Substitutions in a minibinder against a Granulicatella copper ion binding protein

The target was a copper ion binding protein from Granulicatella, possibly a single domain of it.

Target sequence: MIKEFKVEGLKCSGCAKAVENAVSAVEGVEKASVDFEAKKLTVEFLQDKAEEQKIIEAVSKAGYQAELA

Starting sequence of the 93-residue binder: SMRVRRRLKAEHDRIADRVQAVQRKIRRGEASREELIRELEEIIRALERLKRRIARQMRRASDEDVRERLRILLQAAAYELDFVIDLLIRVAN

Computed backbone of the complex, before any changes:
């Protein structure tokens, strides 16, 4: 299952990559990709394993804010 | 503390703004190669100093949540440093 999030506050490519890494570490996430120009996080995850709230929390720990698009 | 982390994040954001400004100058042809190299070198030094400060605060932090947030910020600064170094190489060549 693939879900998209809007990410507020991204200012740099290094920031985008750090968000990708933080989200990729969430249990149940298969793949995380940030499009820095679009300010968009795309998450592919196992439907029965991952929670949207844990994605939002991981982005928050990175210093940004995510909401389901 | 979270206050220290917020200050370091703000400094990182200011450096990110400088990188974006340099990228705009490159796209628009608005600066000489020498000026771009000087500015990028200043940014690299600023990122290196920032990384050292973040690492020091991580060692001093007692709260695990604060430490994890600082670790992620350090990683973002490290990735941005790599990006700026690549940009400098492209400008210089």
């Amino acid at each position: 299952m693939i879900k998209e999030f809007k990410v507020e506050g991204l200012k740099c490519s290094g920031c985008a990559k750090a968000v990708e890494n933080a989200v990729s570490a969430v249990e149940g996430v298969e793949k995380a990709s940030v499009d820095f120009e679009a300010k968009k996080l795309t998450v592919e995850f196992l439907q029965d394993k991952a929670e949207e709230q844990k994605i939002i929390e991981a982005v928050s720990k990175a210093g940004y804010q995510a909401e389901l698009a | 503390s979270m206050r220290v982390r917020r200050r370091l994040k703000a400094e990182h954001d200011r450096i990110a703004d400088r990188v974006q400004a340099v990228q705009r100058k490159i796209r628009r042809g608005e600066a000489s190669r020498e000026e771009l190299i000087r500015e990028l070198e200043e940014i690299i030094r600023a990122l290196e100093r920032l990384k050292r400060r973040i690492a020091r605060q991580m060692r001093r932090a007692s709260d695990e949540d604060v430490r994890e947030r600082l670790r992620i910020l350090l990683q973002a600064a490290a990735y941005e440093l790599d990006f700026v170094i690549d940009l400098l190489i492209r400008v210089a060549n």

All structures were computed, so every effect on binding is a prediction rather than a measurement.

The first design changed the binder's Glu80 to Ala. The glutamate had rested against target Cys12 and hydrogen bonded to the backbone of Gly14. The binder's predicted hold on the target loosened, and the starting design remained the current lead. Alanine only grazed Gly14, and binder Phe83 lost its packing with Ser13. A methyl group probably could not replace the reach and hydrogen bonding of the carboxylate.

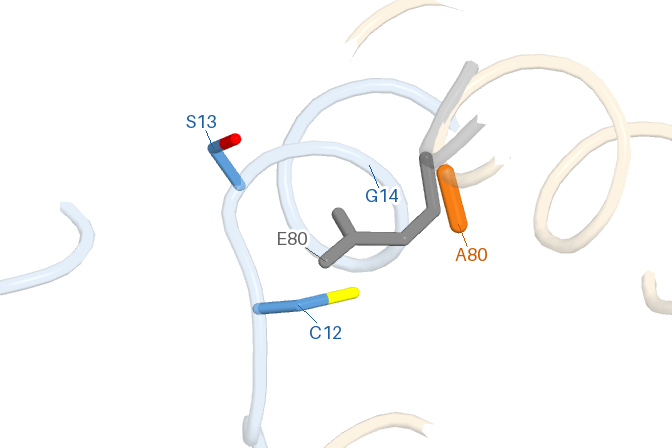
Glu80 to Ala near target Cys12, Ser13 and Gly14, with the old side chain gray, the new one orange and target residues blue. Throughout, dashed lines are the polar contacts of just the one model drawn; the text goes by what most predictions agree on, which may be fewer bonds.

The next design combined Asp13 to Phe and Asp17 to Asn. Both aspartates had met target Lys11, Asp17 through a salt bridge. The model indicated a much poorer binder. Phe13 lay against Lys11 and Tyr64, but Asn17 scarcely reached the lysine. Removing both negative charges beside a positive side chain may have outweighed the added aromatic contact.

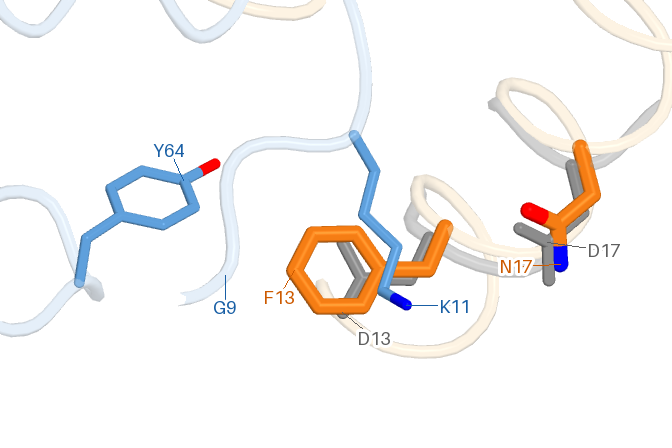
Asp13 to Phe and Asp17 to Asn near target Gly9, Lys11 and Tyr64.

Arg5 to Thr, Asp13 to Gln and Arg69 to Tyr were then made together. Arg5 had brushed target Lys61 through Gly63, Asp13 had touched Lys11, and Arg69 had lain against Lys61 while hydrogen bonding to the Ser60 backbone. The computed consequence for complex formation was a large loss. The binder could not be placed reliably, leaving no contacts from which to assign a cause.

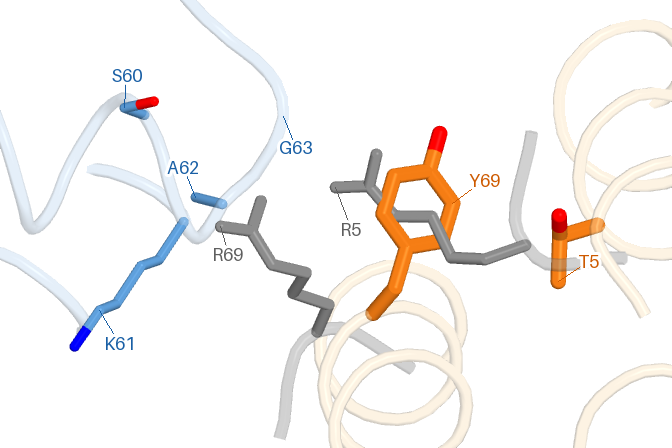
Arg69 to Tyr and Arg5 to Thr near target Ser60 through Gly63.

Another design joined Asp13 to Glu, Asp17 to Pro and Asp65 to Phe. The first two aspartates had engaged target Lys11, while Asp65 had skimmed Lys61. Predicted affinity was far lower than that of the current lead. Glu13 still met Lys11, but Pro17 and Phe65 made no lasting contact, and binder Gln20 lost its hydrogen bond to the Lys11 backbone. Besides removing the salt bridge, proline may have distorted the first helix.

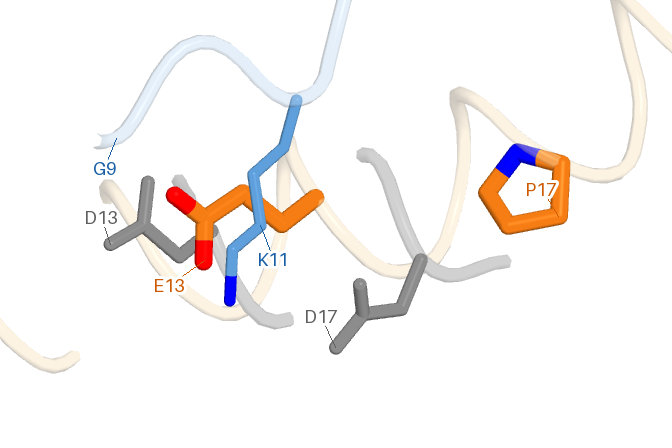
Asp13 to Glu and Asp17 to Pro near target Gly9 and Lys11.

Arg5 to Pro was paired with Ile72 to Leu. Arg5 had made only glancing contact, whereas Ile72, in the third helix, had packed against target Lys61 and Ala62. Benchmarked against the current lead, this design ranked lower for predicted binding. Pro5 lost touch with the target, and Leu72 exchanged Lys61 for Ala22. Either the altered branching at 72 or a helix-weakening proline could have been responsible.

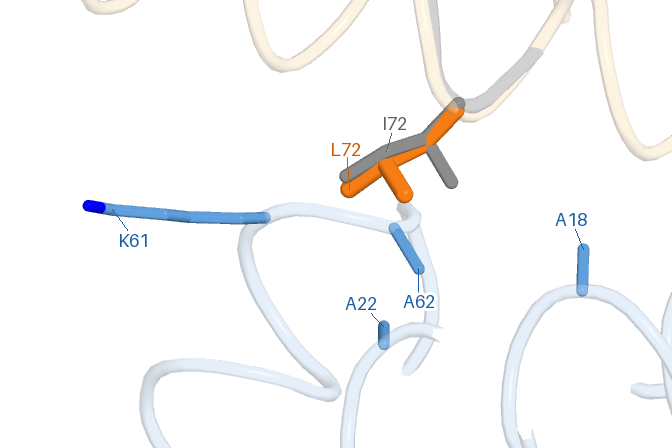
Ile72 to Leu near target Ala18, Ala22, Lys61 and Ala62.

Ile72 to Leu appeared again with Arg5 to Glu and Gln75 to Tyr. Gln75 had lightly touched target Ala18 and Asn21. Placed in the current lead, these substitutions shifted modeled binding very unfavorably. Glu5 made no stable contact, while Leu72 and Tyr75 spread over the target helix from Lys17 to Ala22. Binder Arg69 lost its bond to Ser60, and Lys9 left Gly63, suggesting that the added bulk displaced the binder.

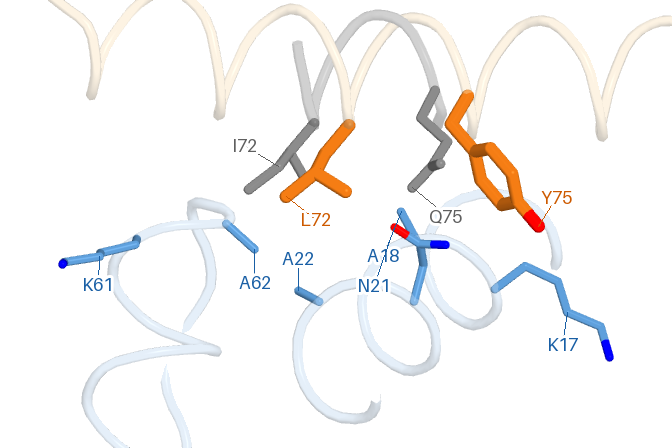
Ile72 to Leu and Gln75 to Tyr near target Lys17, Ala18, Asn21, Ala22, Lys61 and Ala62.

Gln20 to Phe and Ile72 to Phe replaced, respectively, the hydrogen bond partner of the target's Lys11 backbone and the side chain against Lys61 and Ala62. The predicted grip weakened greatly. Phe20 found no lasting partner, Phe72 lay on Ala22 and Ala62, and binder Arg69 lost its packing with Lys61. The missing hydrogen bond and an oversized ring at 72 were both plausible causes.

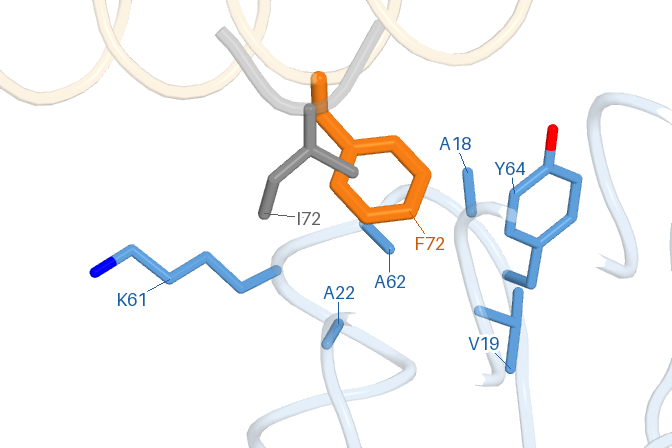
Ile72 to Phe near target Ala18, Val19, Ala22, Lys61, Ala62 and Tyr64.

The following design carried Arg5 to Phe, Asp13 to Ala and Ala16 to Gly. Arg5 had been marginal, but Asp13 had packed against target Lys11, and Ala16 against Lys11 and Cys12. It was expected to be a much weaker binder. All three replacements made only faint contact. Shortening residues 13 and 16 probably left the target loop poorly supported, and glycine may also have destabilized the helix.

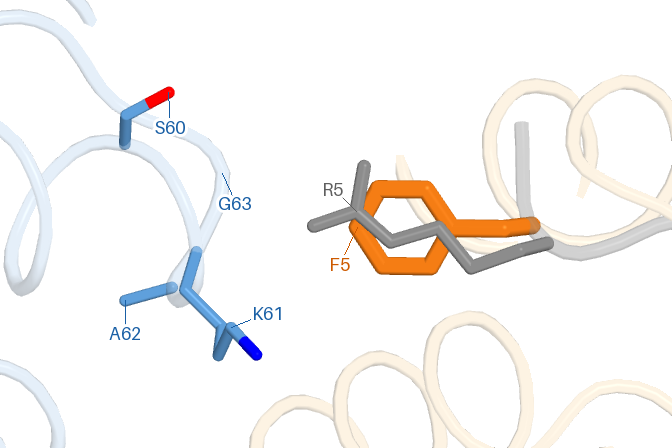
Arg5 to Phe near target Ser60 through Gly63.

Arg5 to Lys was tested alone, at a position that had only brushed target Lys61 through Gly63. It made essentially no difference to predicted complex formation, and the lead was kept. Lysine grazed Gly63, apparently an adequate stand-in for another long, positive side chain at the edge of the interface.

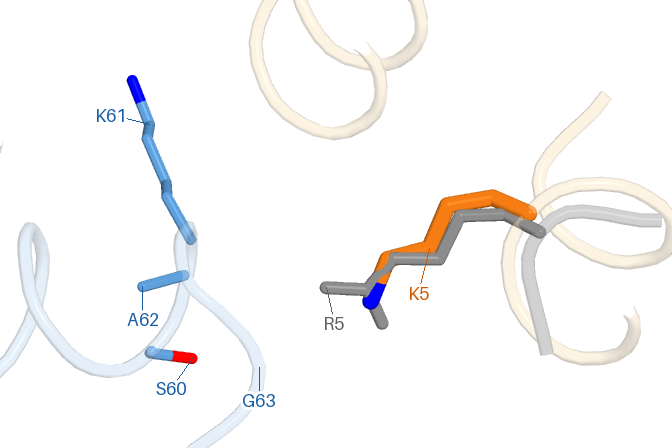
Arg5 to Lys near target Ser60 through Gly63.

Asp65 to Asn accompanied Glu80 to His. Asp65 had skimmed target Lys61, and Glu80 had engaged Cys12 and the Gly14 backbone. Affinity, as modeled, fell far below that of the current lead. Asn65 had no regular contact, while His80 kept the Cys12 packing without the hydrogen bond. As with alanine, this suggested a need for the carboxylate, although Asn65 may have contributed.

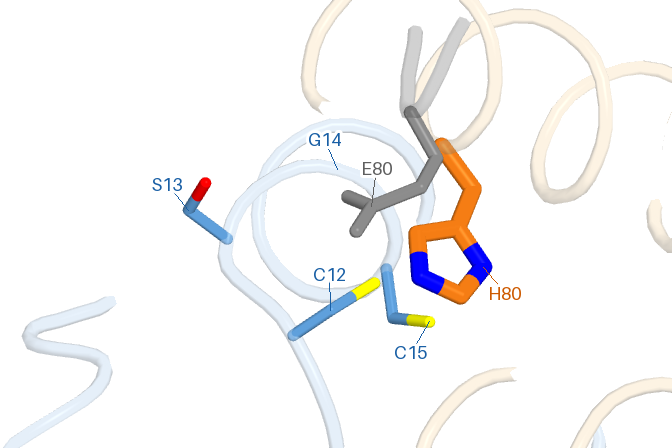
Glu80 to His near target Cys12 through Cys15.

Asp13 to Asn, Asp65 to Glu and Phe83 to Leu altered residues that had touched target Lys11, Lys61 and Ser13, respectively. The design ranked far below the current lead in predicted binding. Asn13 stayed against Lys11, Glu65 lost contact, and Leu83 hardly reached Ser13. Neutralizing residue 13 may have mattered, but the contacts did not clearly explain so large a drop.

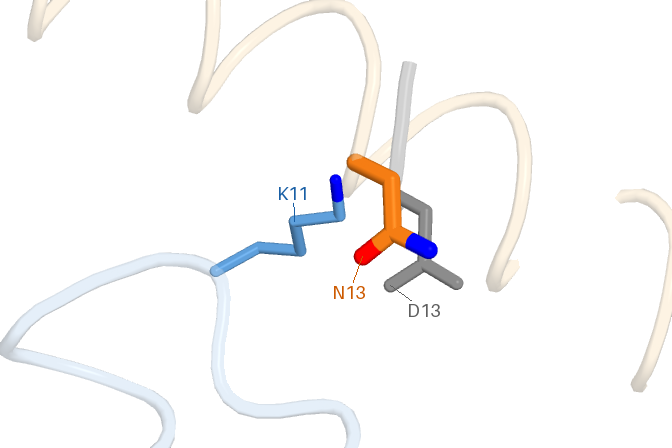
Asp13 to Asn beside target Lys11.

Gln20 to Leu and Arg69 to Asn changed the residues that had hydrogen bonded to the target backbone at Lys11 and Ser60. Together they moved computed binding sharply in the unfavorable direction. Leu20 packed against target Phe36 instead, and Asn69 only grazed Lys61 and Ala62. Leucine cannot form a side-chain hydrogen bond and asparagine was probably too short, so the binder seemed to have lost its anchors on both sides of the site.

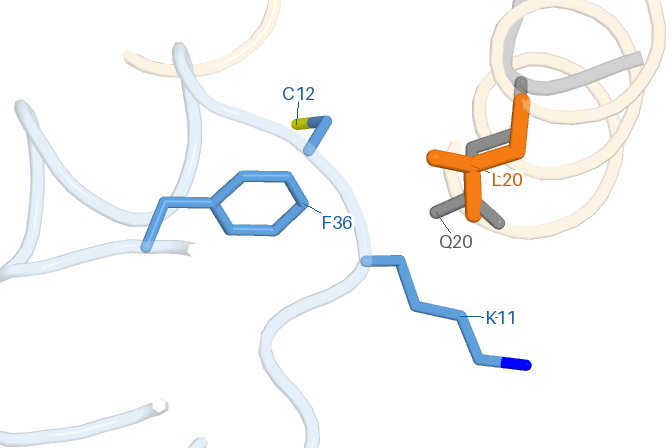
Gln20 to Leu near target Lys11, Cys12 and Phe36.

Lys9 to His, Ala76 to Gly and Tyr79 to Phe came next. Lys9 had rested on target Gly63 and Tyr64, and Ala76 had brushed Gly14, Cys15 and Ala18. Tyr79 had covered Gly14, Lys17, Ala18 and Asn21, hydrogen bonding to the last. The predicted hold tightened, and this design became the current lead. His9 and Gly76 kept similar contacts, while Phe79 stayed on Gly14, Lys17 and Ala18, so the tyrosine's hydrogen bond was dispensable here. Smaller side chains may have let the helices settle closer, but no substitution could be credited individually.

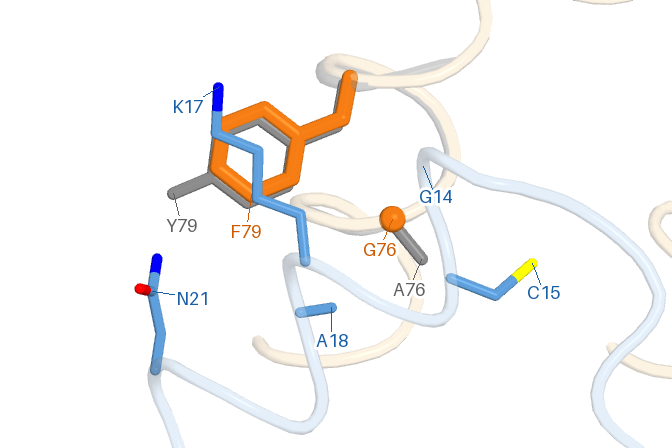
Tyr79 to Phe and Ala76 to Gly near target Gly14, Cys15, Lys17, Ala18 and Asn21.

On this background, Glu39 to Ala was combined with Phe83 to Asp. Glu39, in the second helix, had no regular target contact, and Phe83 now only grazed target Ser13. The result was predicted to be a better binder and took over as the current lead. Ala39 remained outside the interface, while Asp83 hydrogen bonded to Ser13 and formed a salt bridge with Lys17. A carboxylate probably suited this polar patch better than a ring, although an indirect effect of Ala39 could not be excluded.

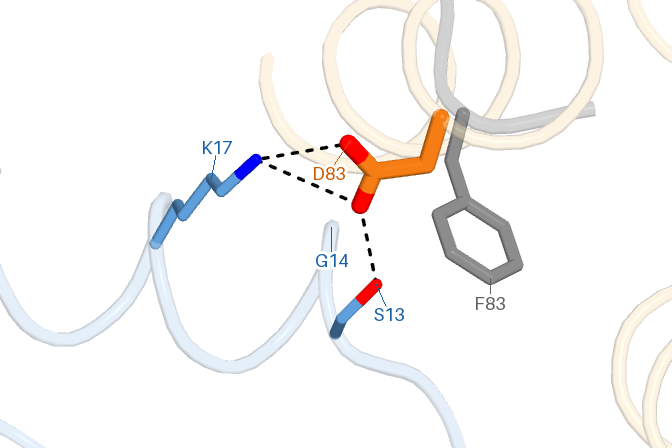
Phe83 to Asp near target Ser13, Gly14 and Lys17.

Gln23 to Leu, Glu48 to Arg and Phe79 to Asp followed. Only Phe79 had consistently touched the target, lying across Gly14, Lys17, Ala18 and Asn21. Predicted complex formation suffered a large loss, and no dependable binding arrangement emerged. Exchanging a broad nonpolar ring for a small charged group was the likeliest cause, though the other substitutions might have affected the fold.

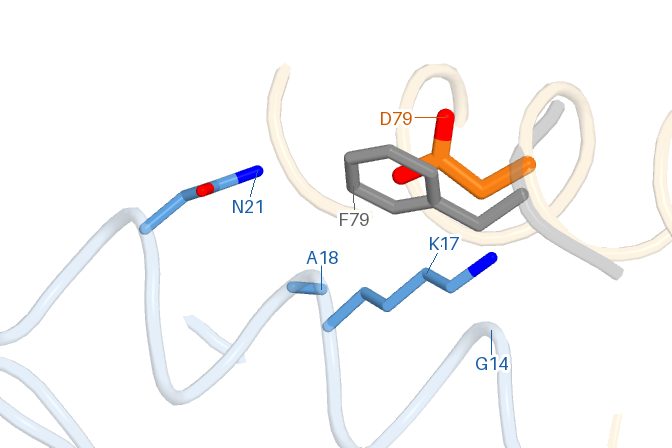
Phe79 to Asp near target Gly14, Lys17, Ala18 and Asn21.

Another design combined Arg5 to Gln, Asp13 to Ser and Glu80 to Arg. Arg5 had brushed target Gly63 and Asp13 had touched Lys11, while Glu80 had packed against Cys12 and hydrogen bonded to Ser13 and the Gly14 backbone. Its expected affinity was far below the current lead's, and its position on the target was uncertain. Backbone amides at the start of a helix, as here, generally favor negative charge, so arginine at 80 was plausibly a poor match.

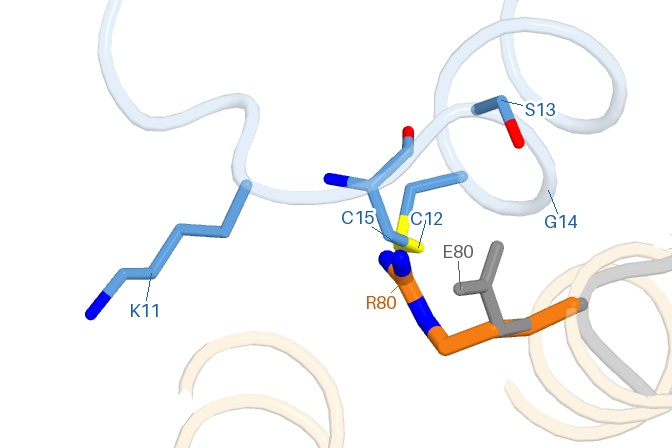
Glu80 to Arg near target Lys11 through Cys15, with the variant laid onto the earlier design's pose.

Gln75 to Leu was paired with Asp83 to Gln. In the current lead, Gln75 hydrogen bonded to target Asn21, and Asp83 engaged Ser13 and Lys17. This design ranked lower for computed binding. Leu75 still packed against Asn21 without the hydrogen bond, and Gln83 kept the bond to Ser13 without the salt bridge. Either missing polar interaction could have accounted for the decline.

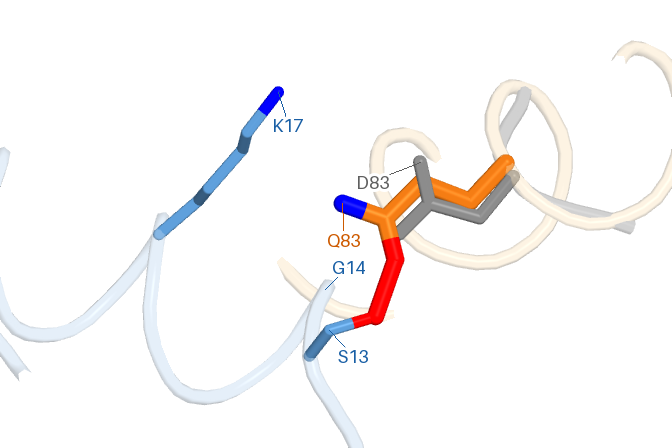
Asp83 to Gln near target Ser13, Gly14 and Lys17.

His12 to Leu was made alone, replacing a side chain that had scarcely reached target Cys12 and Cys15. It shifted predicted binding favorably and was carried forward. Leu12 packed against both cysteines, whose sulfur-containing side chains probably suited a nonpolar neighbor. Binder His9 also gained a hydrogen bond to Tyr64, Glu80 gained one to the Ser13 backbone, and Ala16 shifted from Lys11 to Cys12.

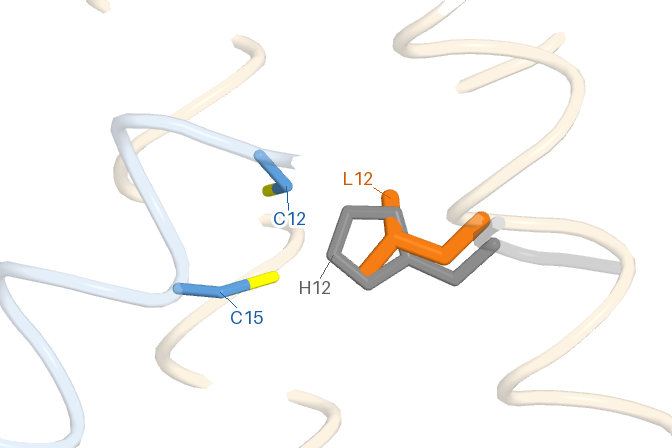
His12 to Leu beside target Cys12 and Cys15.

This was the best design overall, with a confidently modeled interface and far better predicted binding than the start. It carried Lys9 to His, His12 to Leu, Glu39 to Ala, Ala76 to Gly, Tyr79 to Phe and Phe83 to Asp.

Final sequence: SMRVRRRLHAELDRIADRVQAVQRKIRRGEASREELIRALEEIIRALERLKRRIARQMRRASDEDVRERLRILLQGAAFELDDVIDLLIRVAN

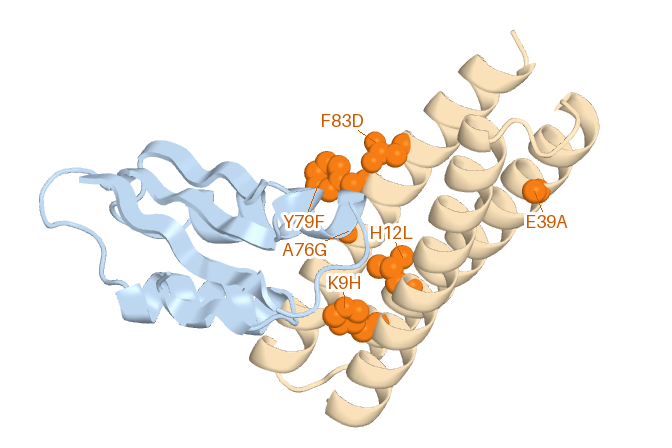
The whole final complex, with the target pale blue, the binder pale orange and side chains that differ from the start shown as orange spheres.

The predictions favored a binder whose first and third helices combined nonpolar packing with precise polar contacts. Single substitutions gave the clearest evidence: leucine at 12 against the target's cysteines, and glutamate at 80 bonding to the start of the target helix at Ser13 and Gly14. Residue 5 accepted arginine or lysine.

The remaining preferences were inferred from combined substitutions. They included an aromatic ring at 79 over target Gly14 through Asn21, aspartate at 83 for Ser13 and Lys17, glutamine at 75 beside Asn21, isoleucine at 72 against Lys61 and Ala62, histidine at 9 beside Tyr64, and small residues at 16 and 76 (alanine and glycine). Binder Gln20 and Arg69 supplied hydrogen bonds to the target backbone, and Asp13 and Asp17 placed negative charge near Lys11. The models argued against removing these anchors or charges, putting proline in the first helix, adding aromatic bulk at 72 or 75, or placing aspartate at 79.